# Mutating a nanobody against a bacterial DUF2958 protein

The target, a bacterial DUF2958 domain-containing protein: MCRLMTPRLEEALKDYPLYSQDGKGKEAVCRTIFAFGAVRWFILEGEKEGNDAILYGIVVGLAEDEYGYISLNELSEVELDFTAQGLGKLQVRQQENFTPTPLKNLQDFRLQQFLARFEH

The starting binder, a nanobody (VHH): QVQLQESGGGLVQPGGSLRLSCAASGFTFSDFTDYWVRQAPEKGLEWVSTIYEDGGDTYYKDSVKGRFTVSRDNAKNTLYLQMNSLKPEDAAQYYCATPHIGLDESIYYRGQGTQVTVSS

Backbone model:
């Protein structure tokens, strides 16, 4: 079982399977956030698939900001090695004190700029 | 330019307390995870504590858990380490560090350090 498949993630995605927020646009509720450095994955939906989970959401801070599907196992494997600097391996994490919030109300400027592209 | 400046070190008796500060400038402090690391004579760099950018999660090396408290004030761009019940084995140069993880490369920023000495 990958390290990101936790009871906290399961609770965040409860009743939000894939496609459950289709058509909501910026009104869709962000259920949880994954972070790695300045990269953010704003997760809307997800469901288990075998030994993995497939998530749907918006990524900002990579080459393109975009809606997309994300393998939880692949996300859990993202890391950088800072052991020589005394930090060990840095990995993607789920933000712990996040309260589910509609996308339009999140205070990430890059996310809001991305969402604005869909208002015309 | 990115700057990190530690302060608050000094000489203290066993069982005493110190509060370290790390003043940050030249970047958006609230976007990045902060770390405390330390280095004792003839030892490598040792991780002490982590605090994530949202201030929600804190993590500690087992030997300091319950005695040290990390905190941050994003409005003041400042990271803190409250050190209580200090032991001789805590004597070290203490550094704050903030790796900036990017798409193509990552840059490790660390201050000059502040010395903590615990004398009998």
């Amino acid at each position: 079982m990958c390290r990101l498949m936790t009871p906290r993630l399961e609770e965040a995605l409860k009743d939000y399977p894939l496609y459950s927020q289709d058509g909501k646009g910026k009104e869709a509720v962000c259920r949880t956030i994954f972070a790695f450095g300045a990269v953010r994955w704003f997760i809307l939906e997800g469901e288990k698939e075998g030994n993995d989970a497939i998530l749907y959401g918006i990524v900002v801070g990579l080459a393109e900001d975009e809606y997309g599907y994300i393998s939880l196992n692949e996300l859990s494997e993202v890391e950088l090695d800072f052991t020589a600097q005394g930090l060990g391996k840095l990995q993607v994490r789920q933000q712990e004190n996040f309260t589910p919030t509609p996308l339009k109300n999140l205070q990430d400027f890059r996310l809001q700029q991305f969402l604005a592209r869909f208002e015309h | 330019q990115v700057q990190l400046q530690e302060s608050g070190g000094g000489l203290v008796q066993p069982g005493g307390s110190l509060r370290l500060s790390c003043a940050a400038s030249g970047f958006t402090f609230s976007d990045f995870t902060d770390y405390w690391v330390r280095q004792a004579p003839e030892k490598g760099l040792e991780w002490v504590s982590t605090i994530y950018e949202d201030g929600g999660d804190t993590y500690y090396k087992d030997s300091v858990k319950g005695r040290f408290t990390v905190s941050r004030d994003n409005a003041k761009n400042t990271l803190y380490l409250q050190m209580n019940s200090l032991k001789p084995e805590d004597a070290a140069q203490y550094y704050c560090a903030t790796p900036h993880i990017g798409l193509d490369e990552s840059i490790y920023y660390r201050g000059q350090g502040t010395q903590v000495t615990v004398s009998s």

The site had a largely hydrophobic part, around target L80, F82, L87 and L90 and extending to F36–A38, L62 and A63, and a polar part, formed by target R40 and R93–N97. The binder met the first with CDR3 and Y35 of CDR1, and the second with CDR2. Numbering is sequential along each chain and follows no antibody scheme.

All structures and binding changes here were computed by a predictive model, and none was measured. Each mutant was made from and compared with the reference, the best design up to that point, and every mutation was in the binder.

1. With T33D, the predicted interface was about as good as that of the starting design. Binder T33, in CDR1, had no steady contact, whereas aspartate formed a salt bridge with target R93. An exposed charge pair may barely repay the cost of shedding water, and the start remained the reference.

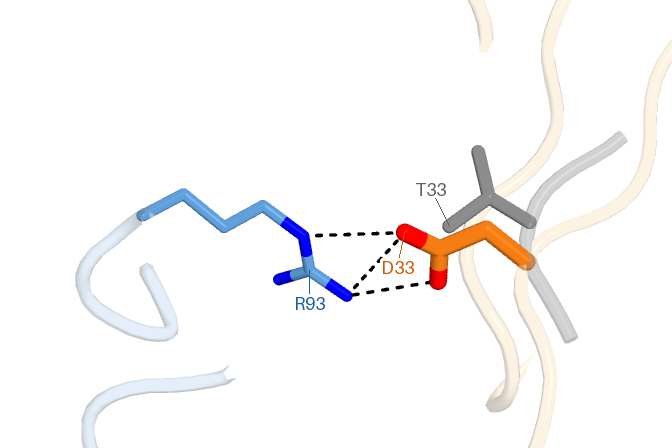
T33D beside target R93, with the old side chain in gray, the new one in orange and target residues in blue. In every panel, a dashed line is a polar contact in that particular model; the discussion ignores those that don't recur across predictions.

2. Consider D54R with Y108T, which was predicted to hurt binding. Binder D54 in CDR2 had grazed target Q95, while Y108 in CDR3 had rested on target F82, Q85 and L87 and hydrogen-bonded to the Q85 backbone. The mutant could not be placed reliably. Either losing the ring or adding positive charge near the target's arginines could have been responsible.

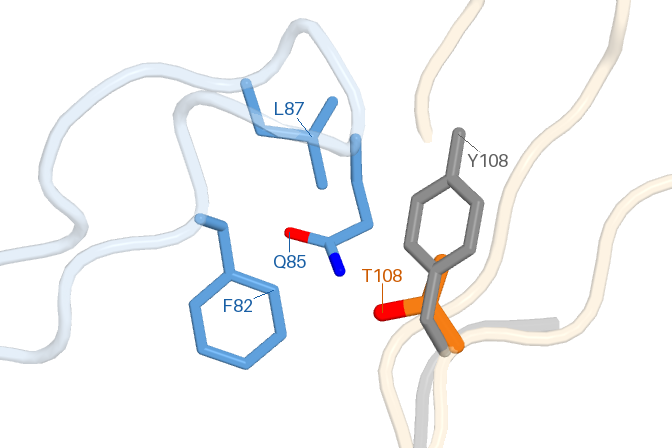
Y108T with target F82, Q85 and L87.

3. When L103R and Y108N were applied, contact with the target was expected to weaken greatly. Binder L103, in CDR3, had lain against target L62 and A63, and Y108 against the patch around target F82. No dependable pose emerged, plausibly because both replacements offered polar groups to nonpolar surfaces.

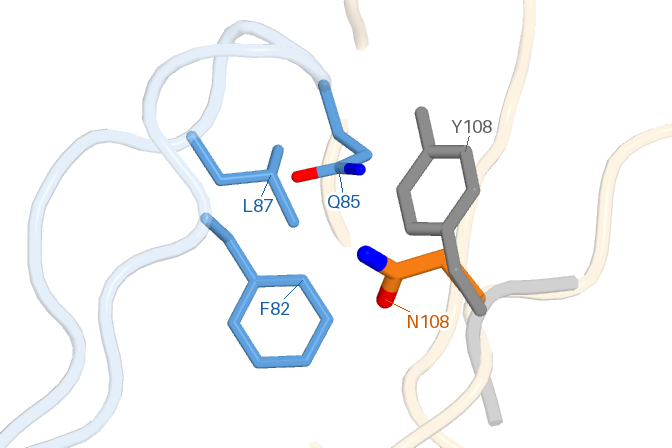
Y108N laid onto the reference pose, with target F82, Q85 and L87.

4. Y35G was likely a large setback. Binder Y35 had covered target L87 and L90, and with glycine the binding mode became uncertain. Removing the side chain probably uncovered both leucines and may also have loosened the binder's backbone.

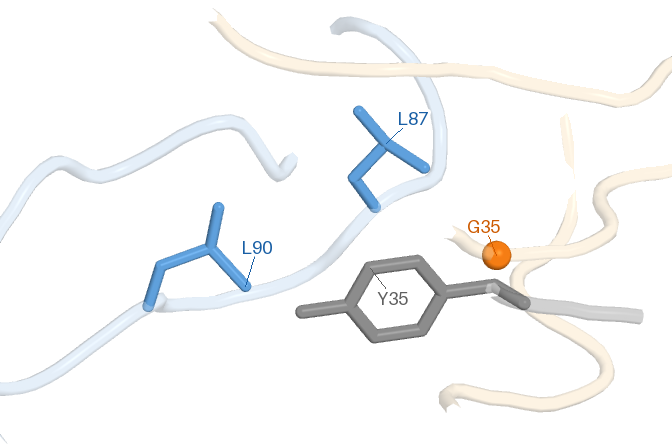
Y35G with target L87 and L90.

5. The model suggested that D57H left affinity about where it was. Binder D57, in CDR2, had pressed against target E96 despite their shared negative charge. Histidine kept the packing and replaced the repulsion with a hydrogen bond, so that awkward-looking pair had apparently cost little.

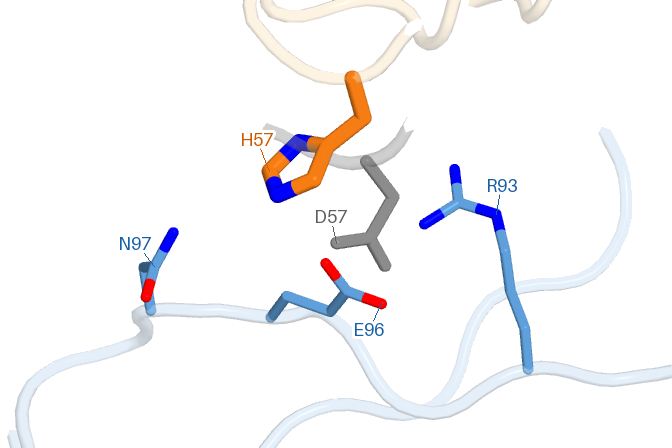
D57H with target R93, E96 and N97.

6. With E53K and E105Y, the predicted interface was far worse than the reference's. Binder E53, in CDR2, had formed salt bridges with target R40 and R93, while E105 in CDR3 had no steady partner. The mutant had no trustworthy pose. A lysine facing two arginines was the likelier cause, although neither mutation was tested alone.

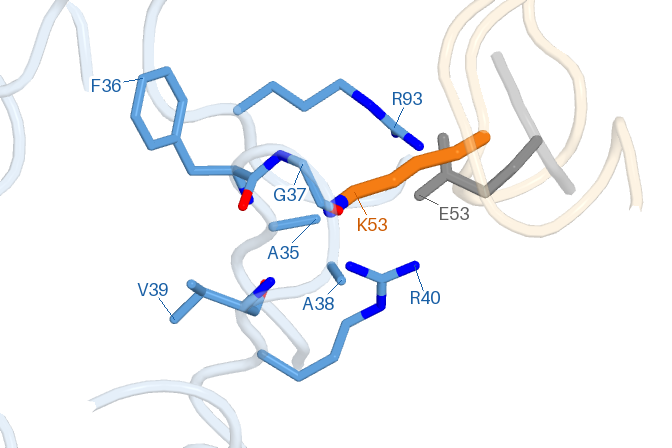
E53K laid onto the reference pose, with target A35 through R40 and R93.

7. Take Y52Q, which hurt modelled binding. Binder Y52, in CDR2, had leaned on target R93, and the mutant's placement was unclear. An aromatic face suits arginine's flat, charged end, and a flexible amide was probably a poor substitute.

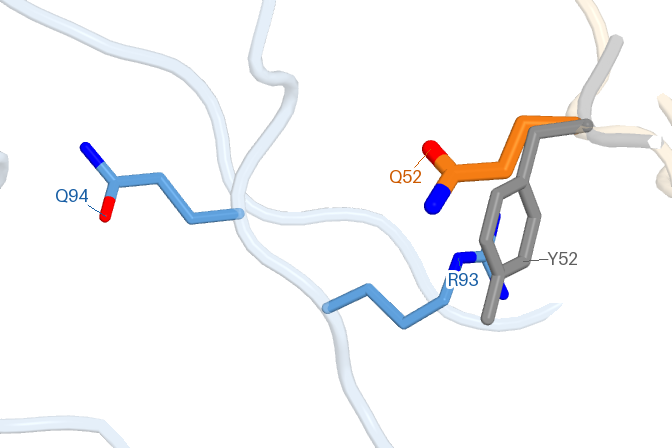
Y52Q with target R93 and Q94.

8. When S106L was applied, binding was expected to persist roughly unchanged. Binder S106, in CDR3, had only brushed target L80 and F82. Leucine packed against both, and binder I101 gained a backbone-to-backbone hydrogen bond with target A38. These favorable-looking contacts did not explain the flat result, and the mutation was not kept.

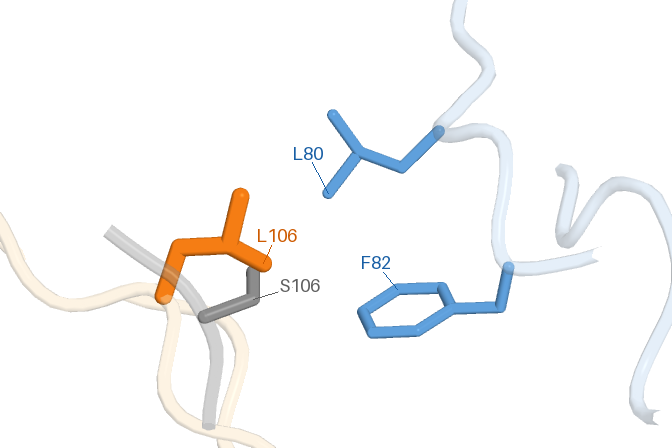
S106L with target L80 and F82.

9. Y35V was likely a severe setback. As with glycine, the binder's contact with target L87 and L90 gave way to an uncertain pose. Hydrophobicity alone seemed insufficient here, since a short, branched valine lacks tyrosine's reach and broad face.

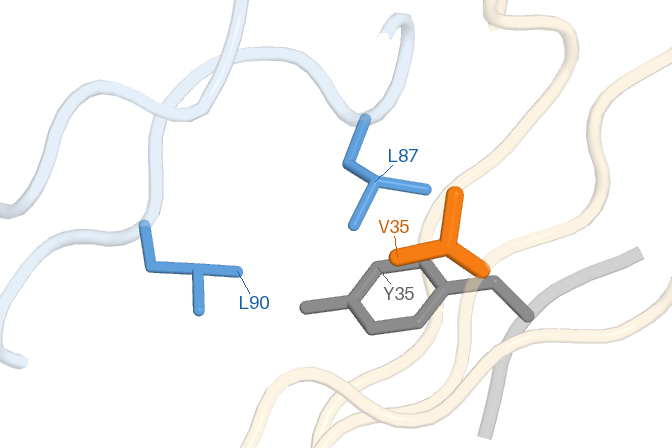
Y35V with target L87 and L90.

10. According to the model, D57E with L103S left affinity about the same. Binder E57 stayed against target E96 and reached R93 for a salt bridge, while binder Y59 lost its hydrogen bond to target E96. Binder S103 still touched target L62 and A63. Both positions appeared tolerant, though a gain and a loss could have cancelled. The start was still the reference.

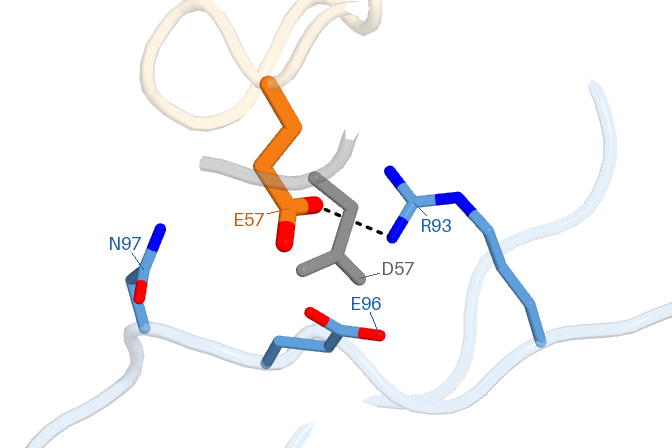
D57E with target R93, E96 and N97.

11. With F29L and S106Y, the predicted interface was better, and this mutant became the reference. Binder position 29, in CDR1, had no steady contact before or after, whereas Y106 settled onto target L80 and F82. Binder D54 gained a salt bridge to target R93 and binder I101 a backbone hydrogen bond to target A38, while binder Y108 lost its bond to target Q85. A ring may have covered the patch better than serine or leucine, but leucine had reached the same partners without benefit, and an indirect effect of F29L remained possible.

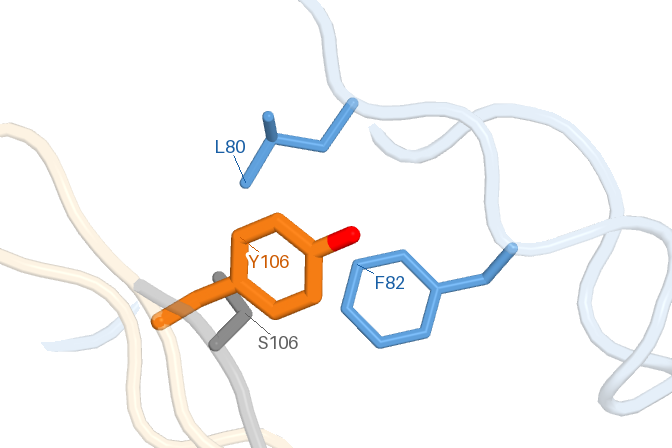
S106Y with target L80 and F82.

12. Next came D57K with I101L, predicted to hurt binding. In the new reference, binder D57 had a salt bridge to target R93 and a hydrogen bond to N97. Binder I101, in CDR3, fitted against target F36, G37 and L80 and bonded to A38. The mutant adopted a different pose in which neither new residue held a steady contact. Charge reversal, altered branching or both may have dislodged it.

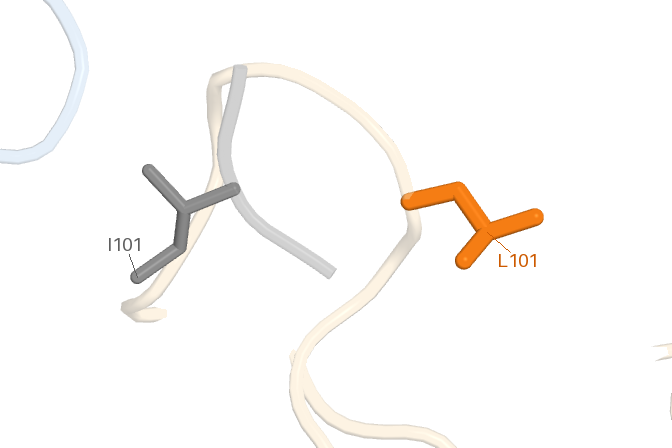
I101L with the old binder laid onto the new pose, where no target residue is near enough to draw.

13. When Y52R and Y106D were applied, the hold on the target was expected to weaken sharply. The two tyrosines had met target R93 and the L80/F82 pair, respectively, and no reliable pose remained. Both changes looked mismatched, one setting arginine against arginine and the other bringing a carboxylate to a hydrophobic surface.

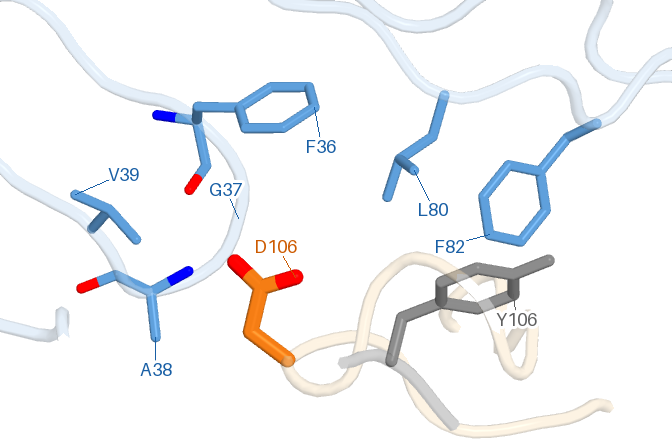
Y106D laid onto the reference pose, with target F36 through V39, L80 and F82.

14. E53R with G55K was likely a major setback. Binder E53 had paired with target R40 and R93, and nearby binder G55 had just reached target N97. The mutant could not be positioned with confidence. As in mutant 6, repulsion from the target's arginines was a plausible cause, though replacing glycine could also have strained CDR2.

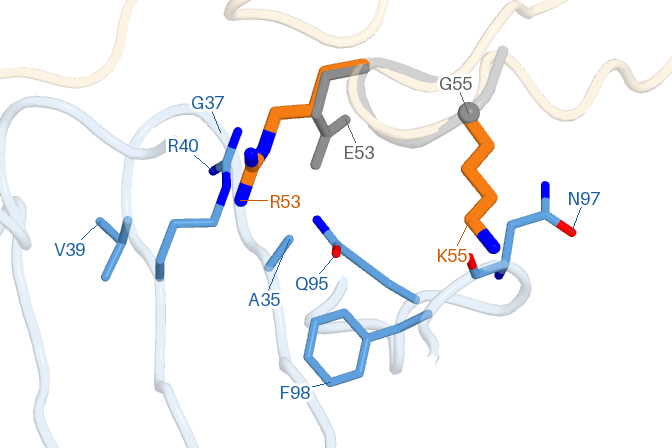
E53R and G55K laid onto the reference pose, with target A35, G37, V39, R40, Q95, N97 and F98.

15. The model suggested that Y106R with Y108G left affinity far lower. Binder Y106 had covered target L80 and F82, and binder Y108 had covered target F82 and Q85. The pose became doubtful, perhaps because that patch lost two aromatic partners and was offered a charge in return.

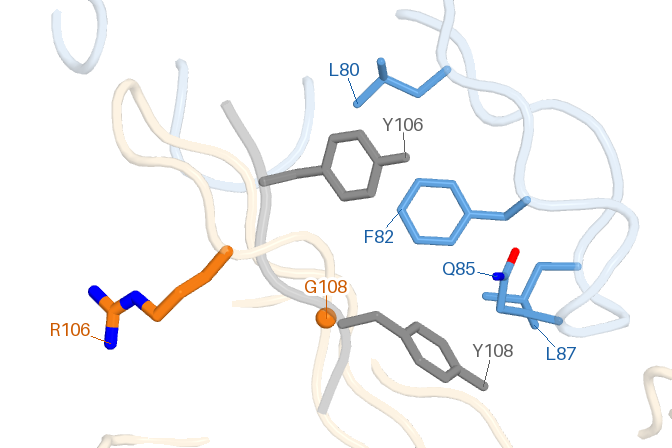
Y106R and Y108G laid onto the reference pose, with target L80, F82, Q85 and L87.

16. With E53Y, the predicted interface fell below the reference's. Tyrosine packed against target A35 and R40 and hydrogen-bonded to Q95, and binder D57 gained a bond to the target E96 backbone. These apparently did not make up for glutamate's salt bridges to target R40 and R93. This single mutation gave the cleanest evidence for an acid at binder position 53.

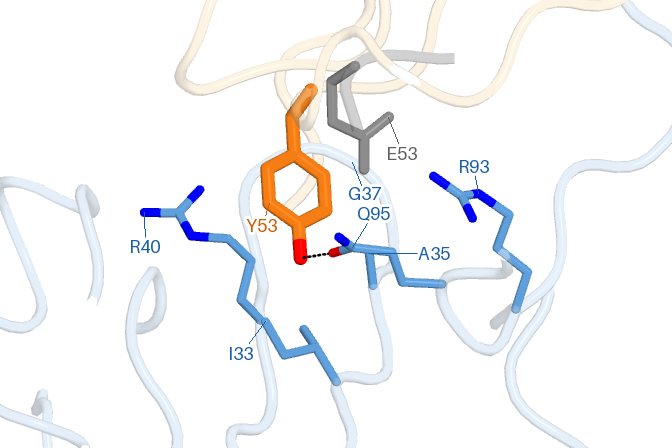
E53Y with target I33, A35, G37, R40, R93 and Q95.

17. Consider P99M, which helped predicted binding and was carried forward. Binder P99, in CDR3, had touched target F82, L87 and L90, whereas methionine touched only F82. Binder E53, Y106 and Y108 also lost packing, against target R40, L80 and F82 respectively. In exchange, binder D57 gained hydrogen bonds to the backbone of target E96 and N97, and binder Y59 settled against target E96. The local contacts did not explain the gain; removing proline's backbone constraint may have let the binder seat itself differently.

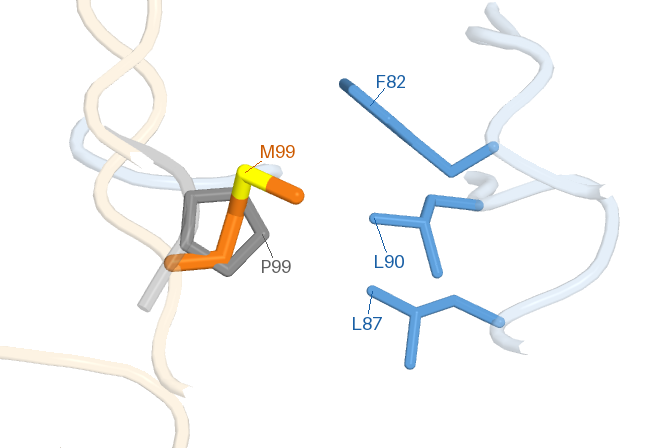
P99M with target F82, L87 and L90.

18. When T33D and H100W were applied, binding was expected to strengthen, and both entered the reference. Binder H100, in CDR3, had skimmed target A38, and the larger tryptophan packed against it. Binder D33 only grazed target G37, and binder I101 lost contact with target F36. T33D alone had been neutral, which pointed to tryptophan's broad nonpolar face, although that test had used an earlier background.

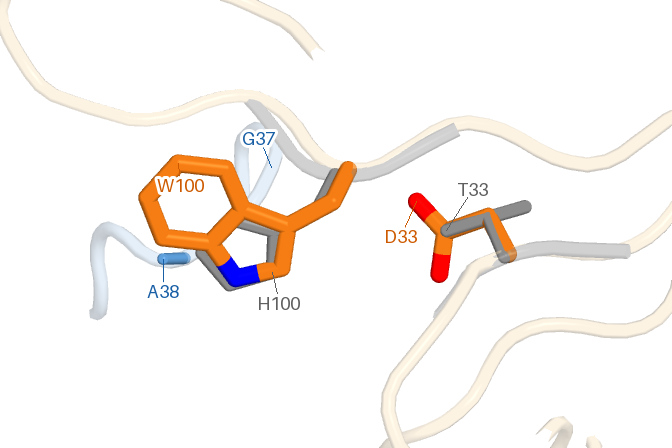
H100W and T33D with target G37 and A38.

19. M99V was likely an improvement, and it was kept. Valine retained methionine's contact with target F82 and regained L90. Binder I101 recovered its packing against target F36 and G37, as did binder Y106 against target L80. A compact hydrophobic residue may have let CDR3 sit closer than methionine did, without restoring proline's constraint.

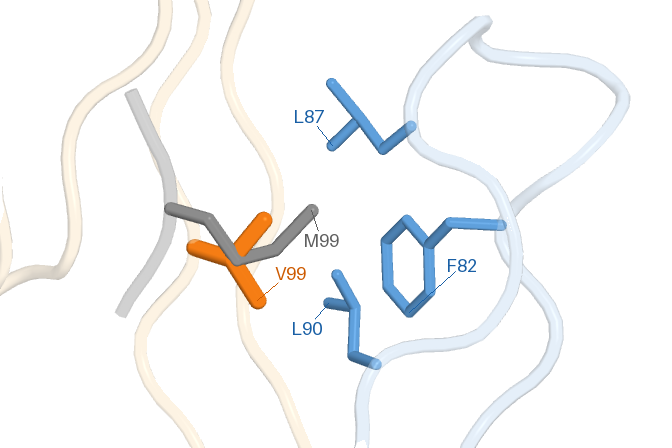
M99V with target F82, L87 and L90.

Mutant 19 was the best design overall, with a confidently modelled interface and far better predicted binding than the start. Relative to the start, it carried F29L, T33D, P99V, H100W and S106Y.

Its sequence: QVQLQESGGGLVQPGGSLRLSCAASGFTLSDFDDYWVRQAPEKGLEWVSTIYEDGGDTYYKDSVKGRFTVSRDNAKNTLYLQMNSLKPEDAAQYYCATVWIGLDEYIYYRGQGTQVTVSS

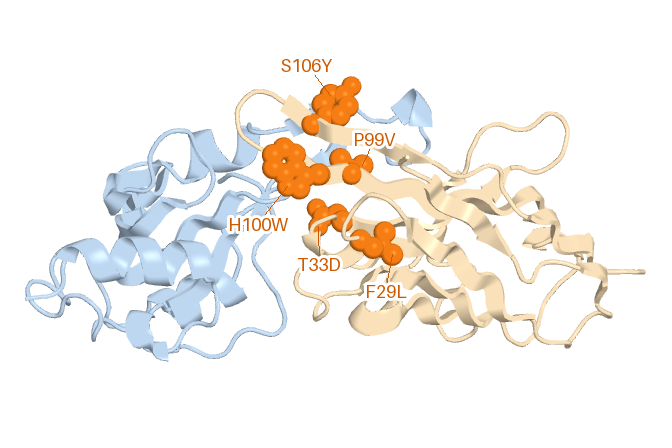
The whole final complex, with the target in pale blue, the binder in pale orange and side chains that differ from the start as orange spheres.

Over the target's hydrophobic surface, the predictions favored well-fitted nonpolar side chains. Binder position 35 needed a large residue such as tyrosine over target L87 and L90, and position 99 did best with valine, followed by methionine and then proline. Paired mutations gave less direct support for binder W100 against target A38, binder I101 against target F36, G37 and L80, and binder tyrosines at 106 and 108 around target F82. On the polar side, the predictions favored an aromatic residue at binder position 52 against target R93 and an acid at binder position 53 facing target R40. Binder positions 33, 57 and 103 tolerated some variation. The changes to avoid were shrinking binder Y35 and, judging from the double mutants, shrinking binder Y108, placing charges on the hydrophobic patch, or bringing lysine or arginine into CDR2 opposite the target's arginines.